Designing a minibinder against LptE

The target is LptE from a gammaproteobacterium, a lipoprotein that helps place lipopolysaccharide in the outer membrane. Its sequence is: MKQLILLASLLFISSCGFHLRGTQNLNAADFESIHIEVRNAPGEMRQLLEGGFREANVEVLTSSSDAEFSLLVSDERNSRRAVATTSNISVAEYEIVQQVSLQLVSNVRETLIPRVTISTERTYTFDDQSLESSSEEESLLREEMRRDLSEQVFRRVNASIRTYLGQVE

The site spans target residues 29–33, 59–69, 106–110 and 164–169, a mix of loop, strand and helix. A 77-residue binder faces it with two helices, and starts as: WLQQIRRMRRLVRRMKRMMLRALQRMFKRAQSSSGSQQQQQQVQRIVRANRLFMRIFRQIKQRLNELERRLRRRMRW

Backbone model:
Amino acid sequence: MKQLILLASLLFISSCGFHLRGTQNLNAADFESIHIEVRNAPGEMRQLLEGGFREANVEVLTSSSDAEFSLLVSDERNSRRAVATTSNISVAEYEIVQQVSLQLVSNVRETLIPRVTISTERTYTFDDQSLESSSEEESLLREEMRRDLSEQVFRRVNASIRTYLGQVE
Amino acid sequence: WLQQIRRMRRLVRRMKRMMLRALQRMFKRAQSSSGSQQQQQQVQRIVRANRLFMRIFRQIKQRLNELERRLRRRMRW
Repeated sequence: MKQLILLASLLFISSCGFHLRGTQNLNAADFESIHIEVRNAPGEMRQLLEGGFREANVEVLTSSSDAEFSLLVSDERNSRRAVATTSNISVAEYEIVQQVSLQLVSNVRETLIPRVTISTERTYTFDDQSLESSSEEESLLREEMRRDLSEQVFRRVNASIRTYLGQVE
Repeated sequence: WLQQIRRMRRLVRRMKRMMLRALQRMFKRAQSSSGSQQQQQQVQRIVRANRLFMRIFRQIKQRLNELERRLRRRMRW
């Protein structure tokens, strides 16, 4: 009789966990380990991704066999196009776009995120009388855009894992 | 008390890794067999078990997080 009362109490305590609102933490990870593979992208992308997960207390592993999830980030692409001209029909503004693909699977190859491409864009003012200044501005923007893409990857991975781990249905 | 919570976290993490390795080895063995219907059913069972265990370990982690949060709140006073 006493053991049944203890078991019922444990079940009651477990039930209370579903009624409590978890605090939202956009950068906190609900998992403990990940394997990251980066292909056709600069090594800076790998460093940004690994850093972001480590800051969230996620262990980044060198082997997919020990990791809860495996993330593939691939095919970083960039492009540039003119979007405004001056009265002299010279380019006044460029739009630059940077994109990357990602895919997320579990340790038993169950798909959480199928391969999808994400992108970010910026504009900058072109000055043909100061080509070095315009080139430097584009380089700084592309570095910021890579950071933006890495943060988007991080958010998508966390959201998908929360859904995967928290779906009762 | 905080030390006990840390010990439990390490134990749970170790148990999770052992379980995930075992499931991944079973998954690789099931995939390397010929592609029979029996093989496909076994693979699906392993995938469902893996998801179930991951959810259980997340619930345990959430309980430990709640205990630590309550204990830290009391110790600040």

All structures and binding effects here are computed predictions, not measurements. Each mutant changes the binder and is compared with the template, the best design so far.

1. Q: What happens with methionine in place of Leu20, arginine in place of both Gln24 and Val47, and tyrosine in place of Phe53? A: Computed binding goes up, and this mutant becomes the template. The binder shifts, and Met20 packs against target Ala67, Glu68 and Asn107, where leucine made only glancing contact. Arg47 adds hydrogen bonds to the target backbone at Val108 and Arg109. Arg24 keeps glutamine's contacts, and Tyr53 makes no lasting ones.

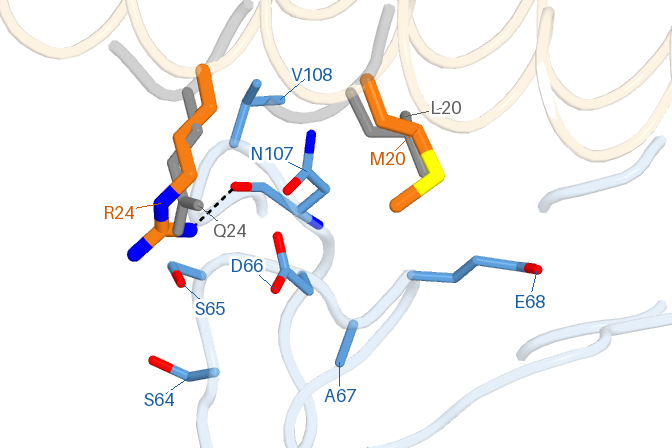
Arginine in place of Gln24 and methionine in place of Leu20 near target Ser65, Glu68 and Asn107, with old side chains gray, new ones orange and target residues blue. Throughout, dashed lines are the polar contacts of just the one model drawn; some don't hold up in repeat predictions, and the text doesn't count them.

2. Q: How about alanine in place of Leu23, isoleucine in place of Arg47 and leucine in place of Arg55? A: The mutant comes out far behind in the prediction. Position 23 stays marginal, but both arginines of helix 2 had hydrogen-bonded to target backbone, at Val108, Arg109 and Tyr164. Hydrocarbon side chains cannot do that, which may explain the drop.

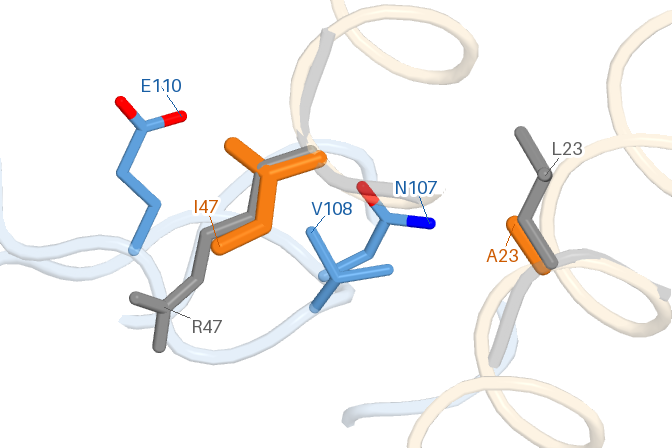
Isoleucine in place of Arg47 and alanine in place of Leu23, near target Asn107, Val108 and Glu110.

3. Q: What of arginine in place of Lys16, tyrosine in place of Phe27 and lysine in place of Arg55? A: Computed binding goes down. Arg16 trades salt bridges with target Glu32 and Glu68 for one with Glu59, while Tyr27 packs as phenylalanine did. Lys55 loses the bond to target Tyr164 and only grazes Leu165.

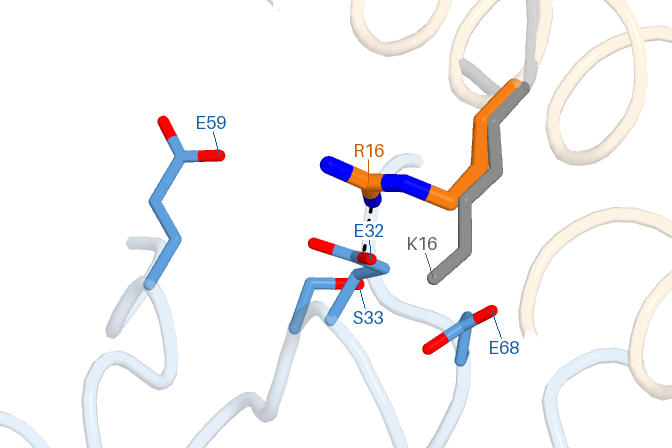
Arginine in place of Lys16, among target Glu32, Glu59 and Glu68.

4. Q: Suppose arginine in place of Lys16 comes with valine in place of Met54 and methionine in place of Ile56? A: This one comes out ahead in the prediction and is the new template. In a shifted pose, Arg16 bridges target Glu32 and Glu59. Val54 leaves target Tyr164 for Phe69 and Leu165, a hydrophobic patch that plausibly suits it. Met56 has no stable contact. Arg16 appears in both a loss and a gain, so its own contribution is unclear.

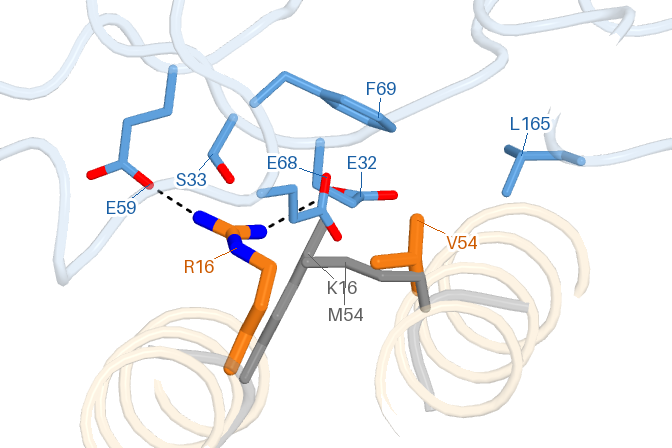
Arginine in place of Lys16 and valine in place of Met54, with target Glu32, Glu59, Phe69 and Leu165.

5. Q: What follows from leucine in place of Arg17, methionine in place of Leu23 and glutamine in place of Asn65? A: Computed binding falls sharply. Arg17, on helix 1, had paired with target Glu59 and packed against Leu61 and Asp66; leucine merely brushes Asp66. The other changes hardly alter their contacts, so the lost charge pair is the likeliest cause.

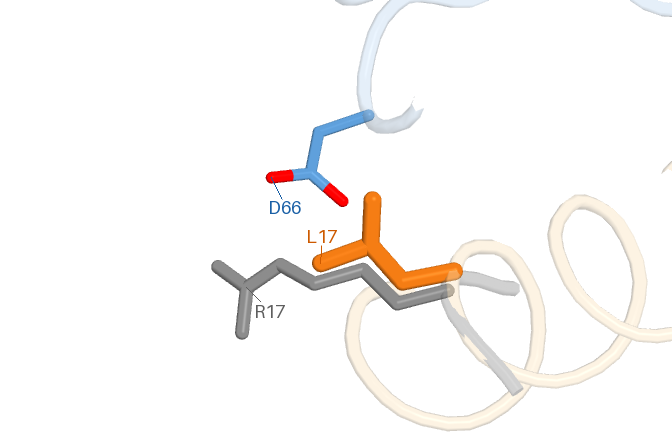
Leucine in place of Arg17, beside target Asp66.

6. Q: How does the binder take tryptophan in place of Arg16, tyrosine in place of Leu23, histidine in place of Arg24 and leucine in place of Arg55? A: It lands far behind in the prediction. Trp16 hydrogen-bonds to target Glu68 but cannot replace two salt bridges. His24 loses the bonds to target Ser64, Leu55 scarcely reaches Leu165, and Tyr23 remains peripheral.

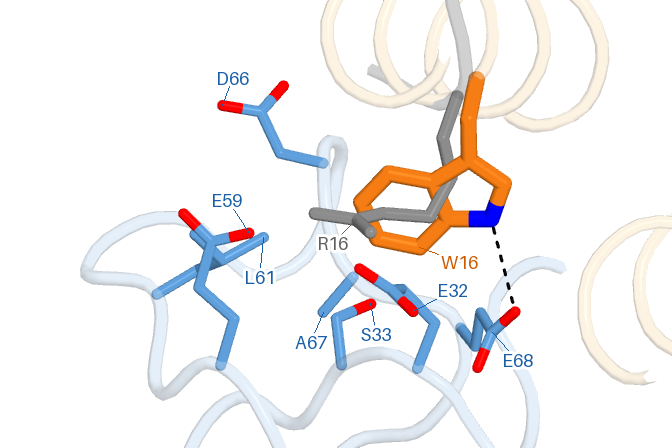
Tryptophan in place of Arg16, near target Glu32, Ser33, Glu59 and Glu68.

7. Q: What about serine in place of Met20, alanine in place of Val54 and tyrosine in place of Arg63? A: Computed binding drops a long way. Ser20 keeps a backbone hydrogen bond to target Asn107 but none of methionine's packing, and Ala54 loses target Glu68 and Phe69. Both are probably too small to fill their spaces. Tyr63 hardly meets the target.

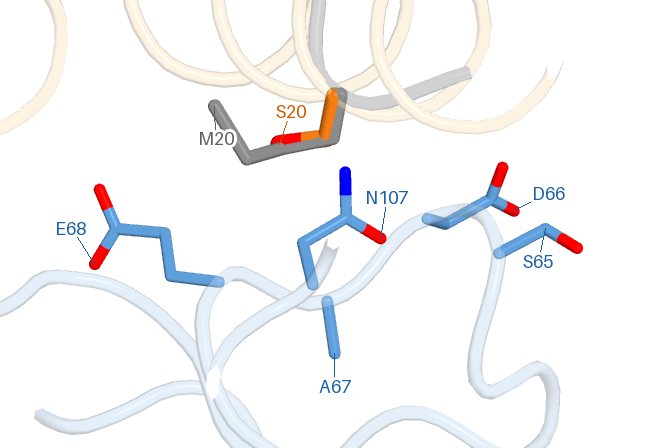
Serine in place of Met20, facing target Asp66, Ala67, Glu68 and Asn107.

8. Q: Where do arginine in place of Met20, glutamine in place of Arg55 and serine in place of Lys61 lead? A: To a large fall in computed binding. Arg20 gains a salt bridge with target Glu68 and Gln55 gains hydrogen bonds, but Ser61 loses target Glu32. As the binder shifts, its Arg16 and Arg17 both lose their bridges to target Glu59. New bonds may not repay those displaced.

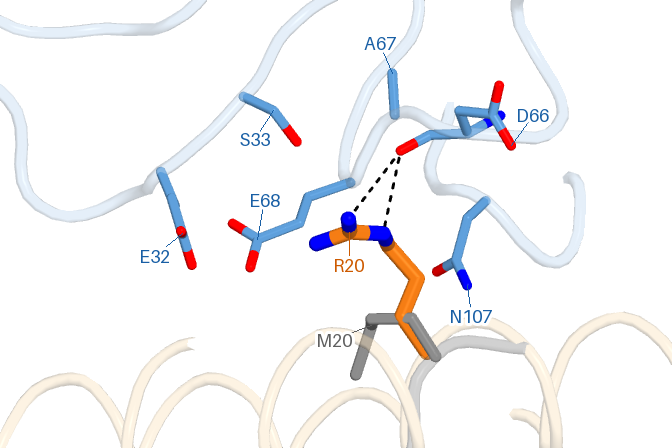
Arginine in place of Met20, near target Asp66, Glu68 and Asn107.

9. Q: And lysine in place of Met20, leucine in place of Phe27 and phenylalanine in place of Arg51? A: The prediction puts this mutant far behind, in a different pose. Lys20 packs only against target Asn107, and Leu27 trades target Arg109 for Glu110. Phe51 gives up the salt bridge to target Glu110 and lies against Glu68, Phe69 and Leu165. The rearrangement makes blame hard to assign.

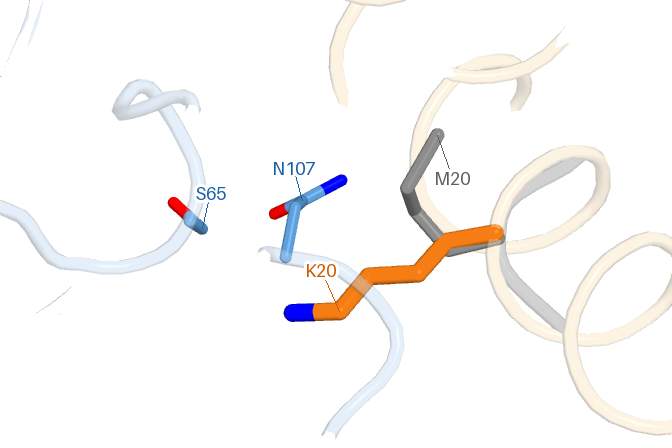
Lysine in place of Met20, with target Ser65 and Asn107.

10. Q: What comes of asparagine in place of Arg51, isoleucine in place of Val54 and glutamate in place of Arg63? A: Computed binding holds about level, and the template stays. Asn51 exchanges the bridge to target Glu110 for a hydrogen bond to Tyr164's backbone, suggesting the bridge is replaceable. Ile54 touches the same residues as valine, and Glu63 stays off the interface.

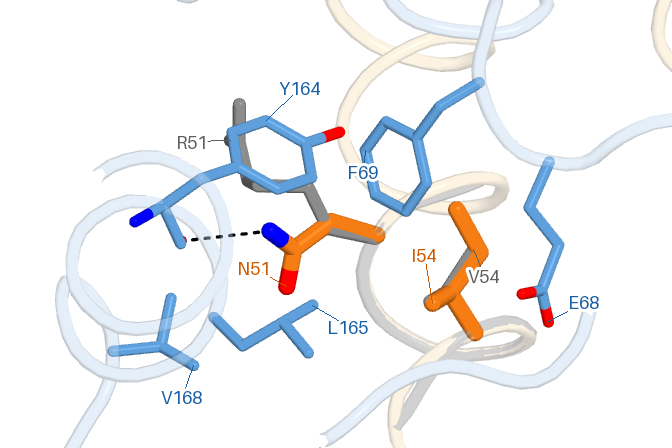
Isoleucine in place of Val54 and asparagine in place of Arg51, near target Phe69, Tyr164 and Leu165.

11. Q: How do isoleucine in place of Arg24, glutamate in place of Arg55 and tyrosine in place of Arg70 fare? A: They come out behind in the prediction. Ile24 removes a like-charge encounter with target Arg109, but also the hydrogen bonds to Ser64 and Asn107, perhaps a poor trade. Glu55 loses its packing against target Leu165, and Tyr70 finds no partner.

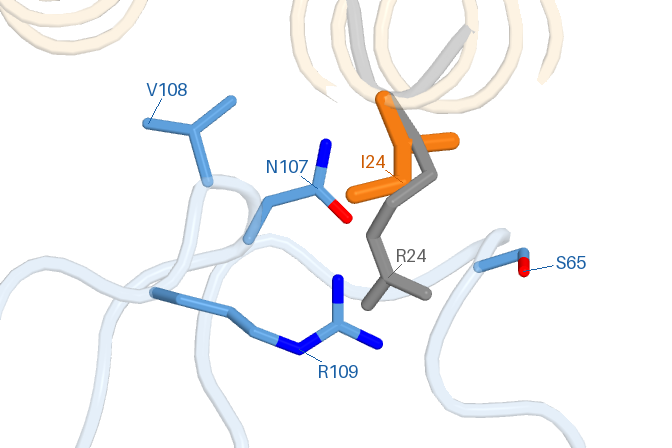
Isoleucine in place of Arg24, near target Ser65, Asn107 and Arg109.

12. Q: What happens with aspartate in place of Met20, isoleucine in place of Leu23, tyrosine in place of Phe57 and glutamate in place of Gln62? A: Computed binding goes far down, and no reliable pose emerges. There are no new contacts to read, though Asp20 would put negative charge where methionine lay against target Asp66 and Glu68, so repulsion is plausible.

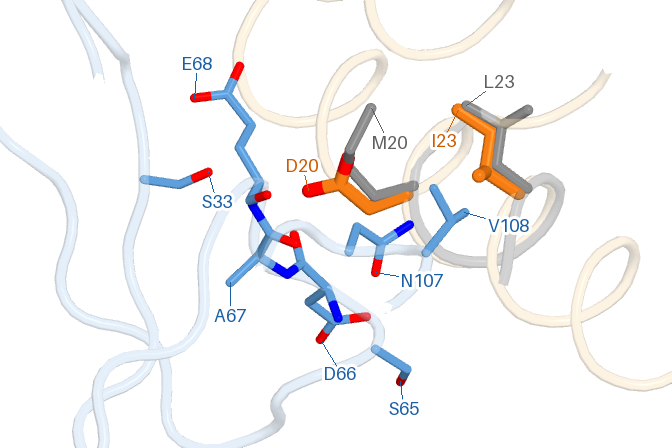
Aspartate in place of Met20 and isoleucine in place of Leu23, laid onto the template's pose near target Asp66, Glu68 and Val108.

13. Q: What about histidine in place of Asn50, methionine in place of Leu52 and arginine in place of Lys61? A: Computed binding rises, making this the template. Asn50 packed only against target Val108. The histidine ring also reaches Phe69, Ser106 and Tyr164, and hydrogen-bonds to Tyr164 and the Glu68 backbone. Arg61 adds a salt bridge with target Glu32 and a bond to Ala29's backbone. Either could drive the gain; Met52 makes no lasting contact.

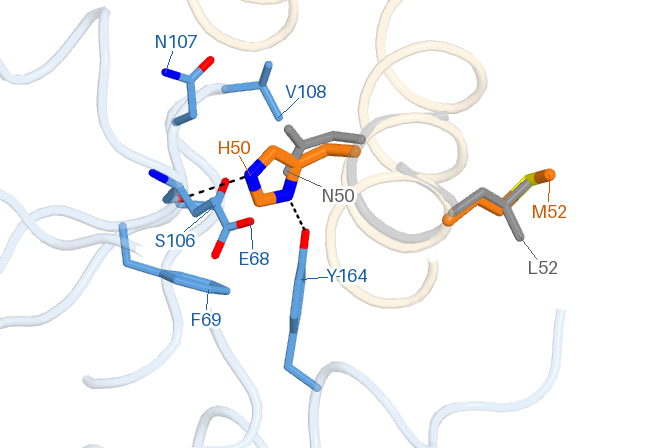
Histidine in place of Asn50 and methionine in place of Leu52, with target Glu68, Phe69, Ser106, Val108 and Tyr164.

14. Q: What is the effect of methionine in place of Leu11, leucine in place of Met20 and isoleucine in place of Val54? A: The mutant falls behind in the prediction. Positions 20 and 54 keep their partners and position 11 has none, so their contacts do not explain it. Elsewhere, binder Arg16 and Arg48 lose salt bridges to target Glu32 and Glu169, respectively.

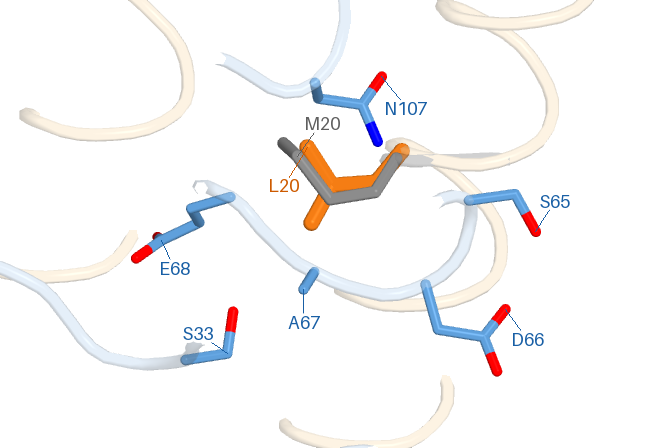
Leucine in place of Met20, against target Asp66, Ala67, Glu68 and Asn107.

15. Q: How about isoleucine in place of Leu11, glutamate in place of Leu23 and leucine in place of Arg61? A: Computed binding drops steeply, leaving no trustworthy pose. Leucine cannot reproduce Arg61's bonds to target Ala29 and Glu32, and Glu23 brings negative charge toward an acidic site. Either might be responsible.

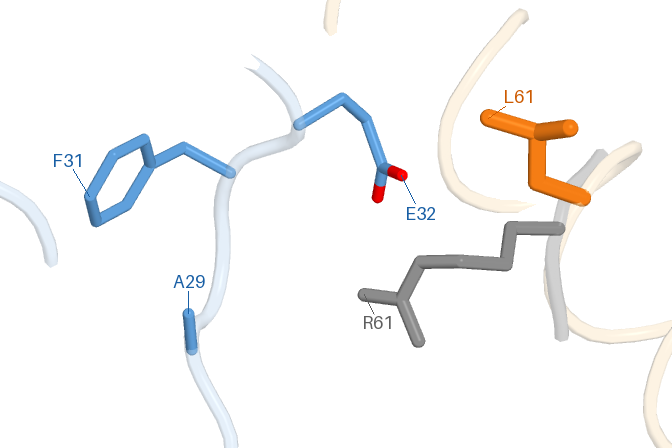
Leucine in place of Arg61, laid onto the template's pose near target Ala29, Phe31 and Glu32.

16. Q: What results from tyrosine in place of Arg17, arginine in place of Phe57 and tryptophan in place of Glu66? A: Computed binding goes down. Tyr17 keeps the packing against target Leu61 and Asp66 but turns the Glu59 salt bridge into a hydrogen bond, again hinting that charge matters here. Arg57 gains a bridge to target Glu32, apparently not enough, and Trp66 stays clear of the target.

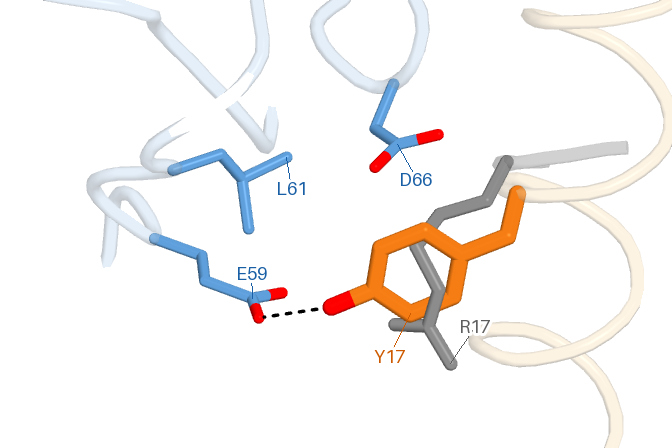
Tyrosine in place of Arg17, beside target Glu59, Leu61 and Asp66.

The best design is mutant 13, which carries the changes of mutants 1 and 4 as well. It comes out far ahead of the start in the prediction, with a confidently modelled interface: WLQQIRRMRRLVRRMRRMMMRALRRMFKRAQSSSGSQQQQQQVQRIRRAHRMYVRMFRQIRQRLNELERRLRRRMRW

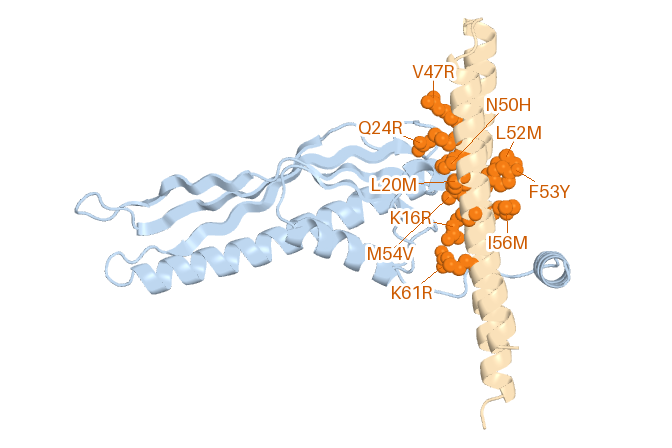
The final complex, with the target pale blue, the binder pale orange and side chains that differ from the start as orange spheres.

Because changes came in groups, preferences at single positions are inferences. The predictions favor arginines at binder positions 16, 17 and 61, facing target Glu32 and Glu59, and at 24, 47 and 55, where they hydrogen-bond to target backbone. For packing, they favor methionine at 20 against target residues 66–68 and Asn107, phenylalanine at 27 against Val108, and valine at 54 against Phe69 and Leu165. Histidine at 50 both packs and hydrogen-bonds, while position 51 appears to tolerate a neutral polar residue.

The predictions argue against small or charged side chains at binder position 20, alanine at 54, acidic residues at 20 or 23, and hydrophobic replacements for the arginines that bond to the target.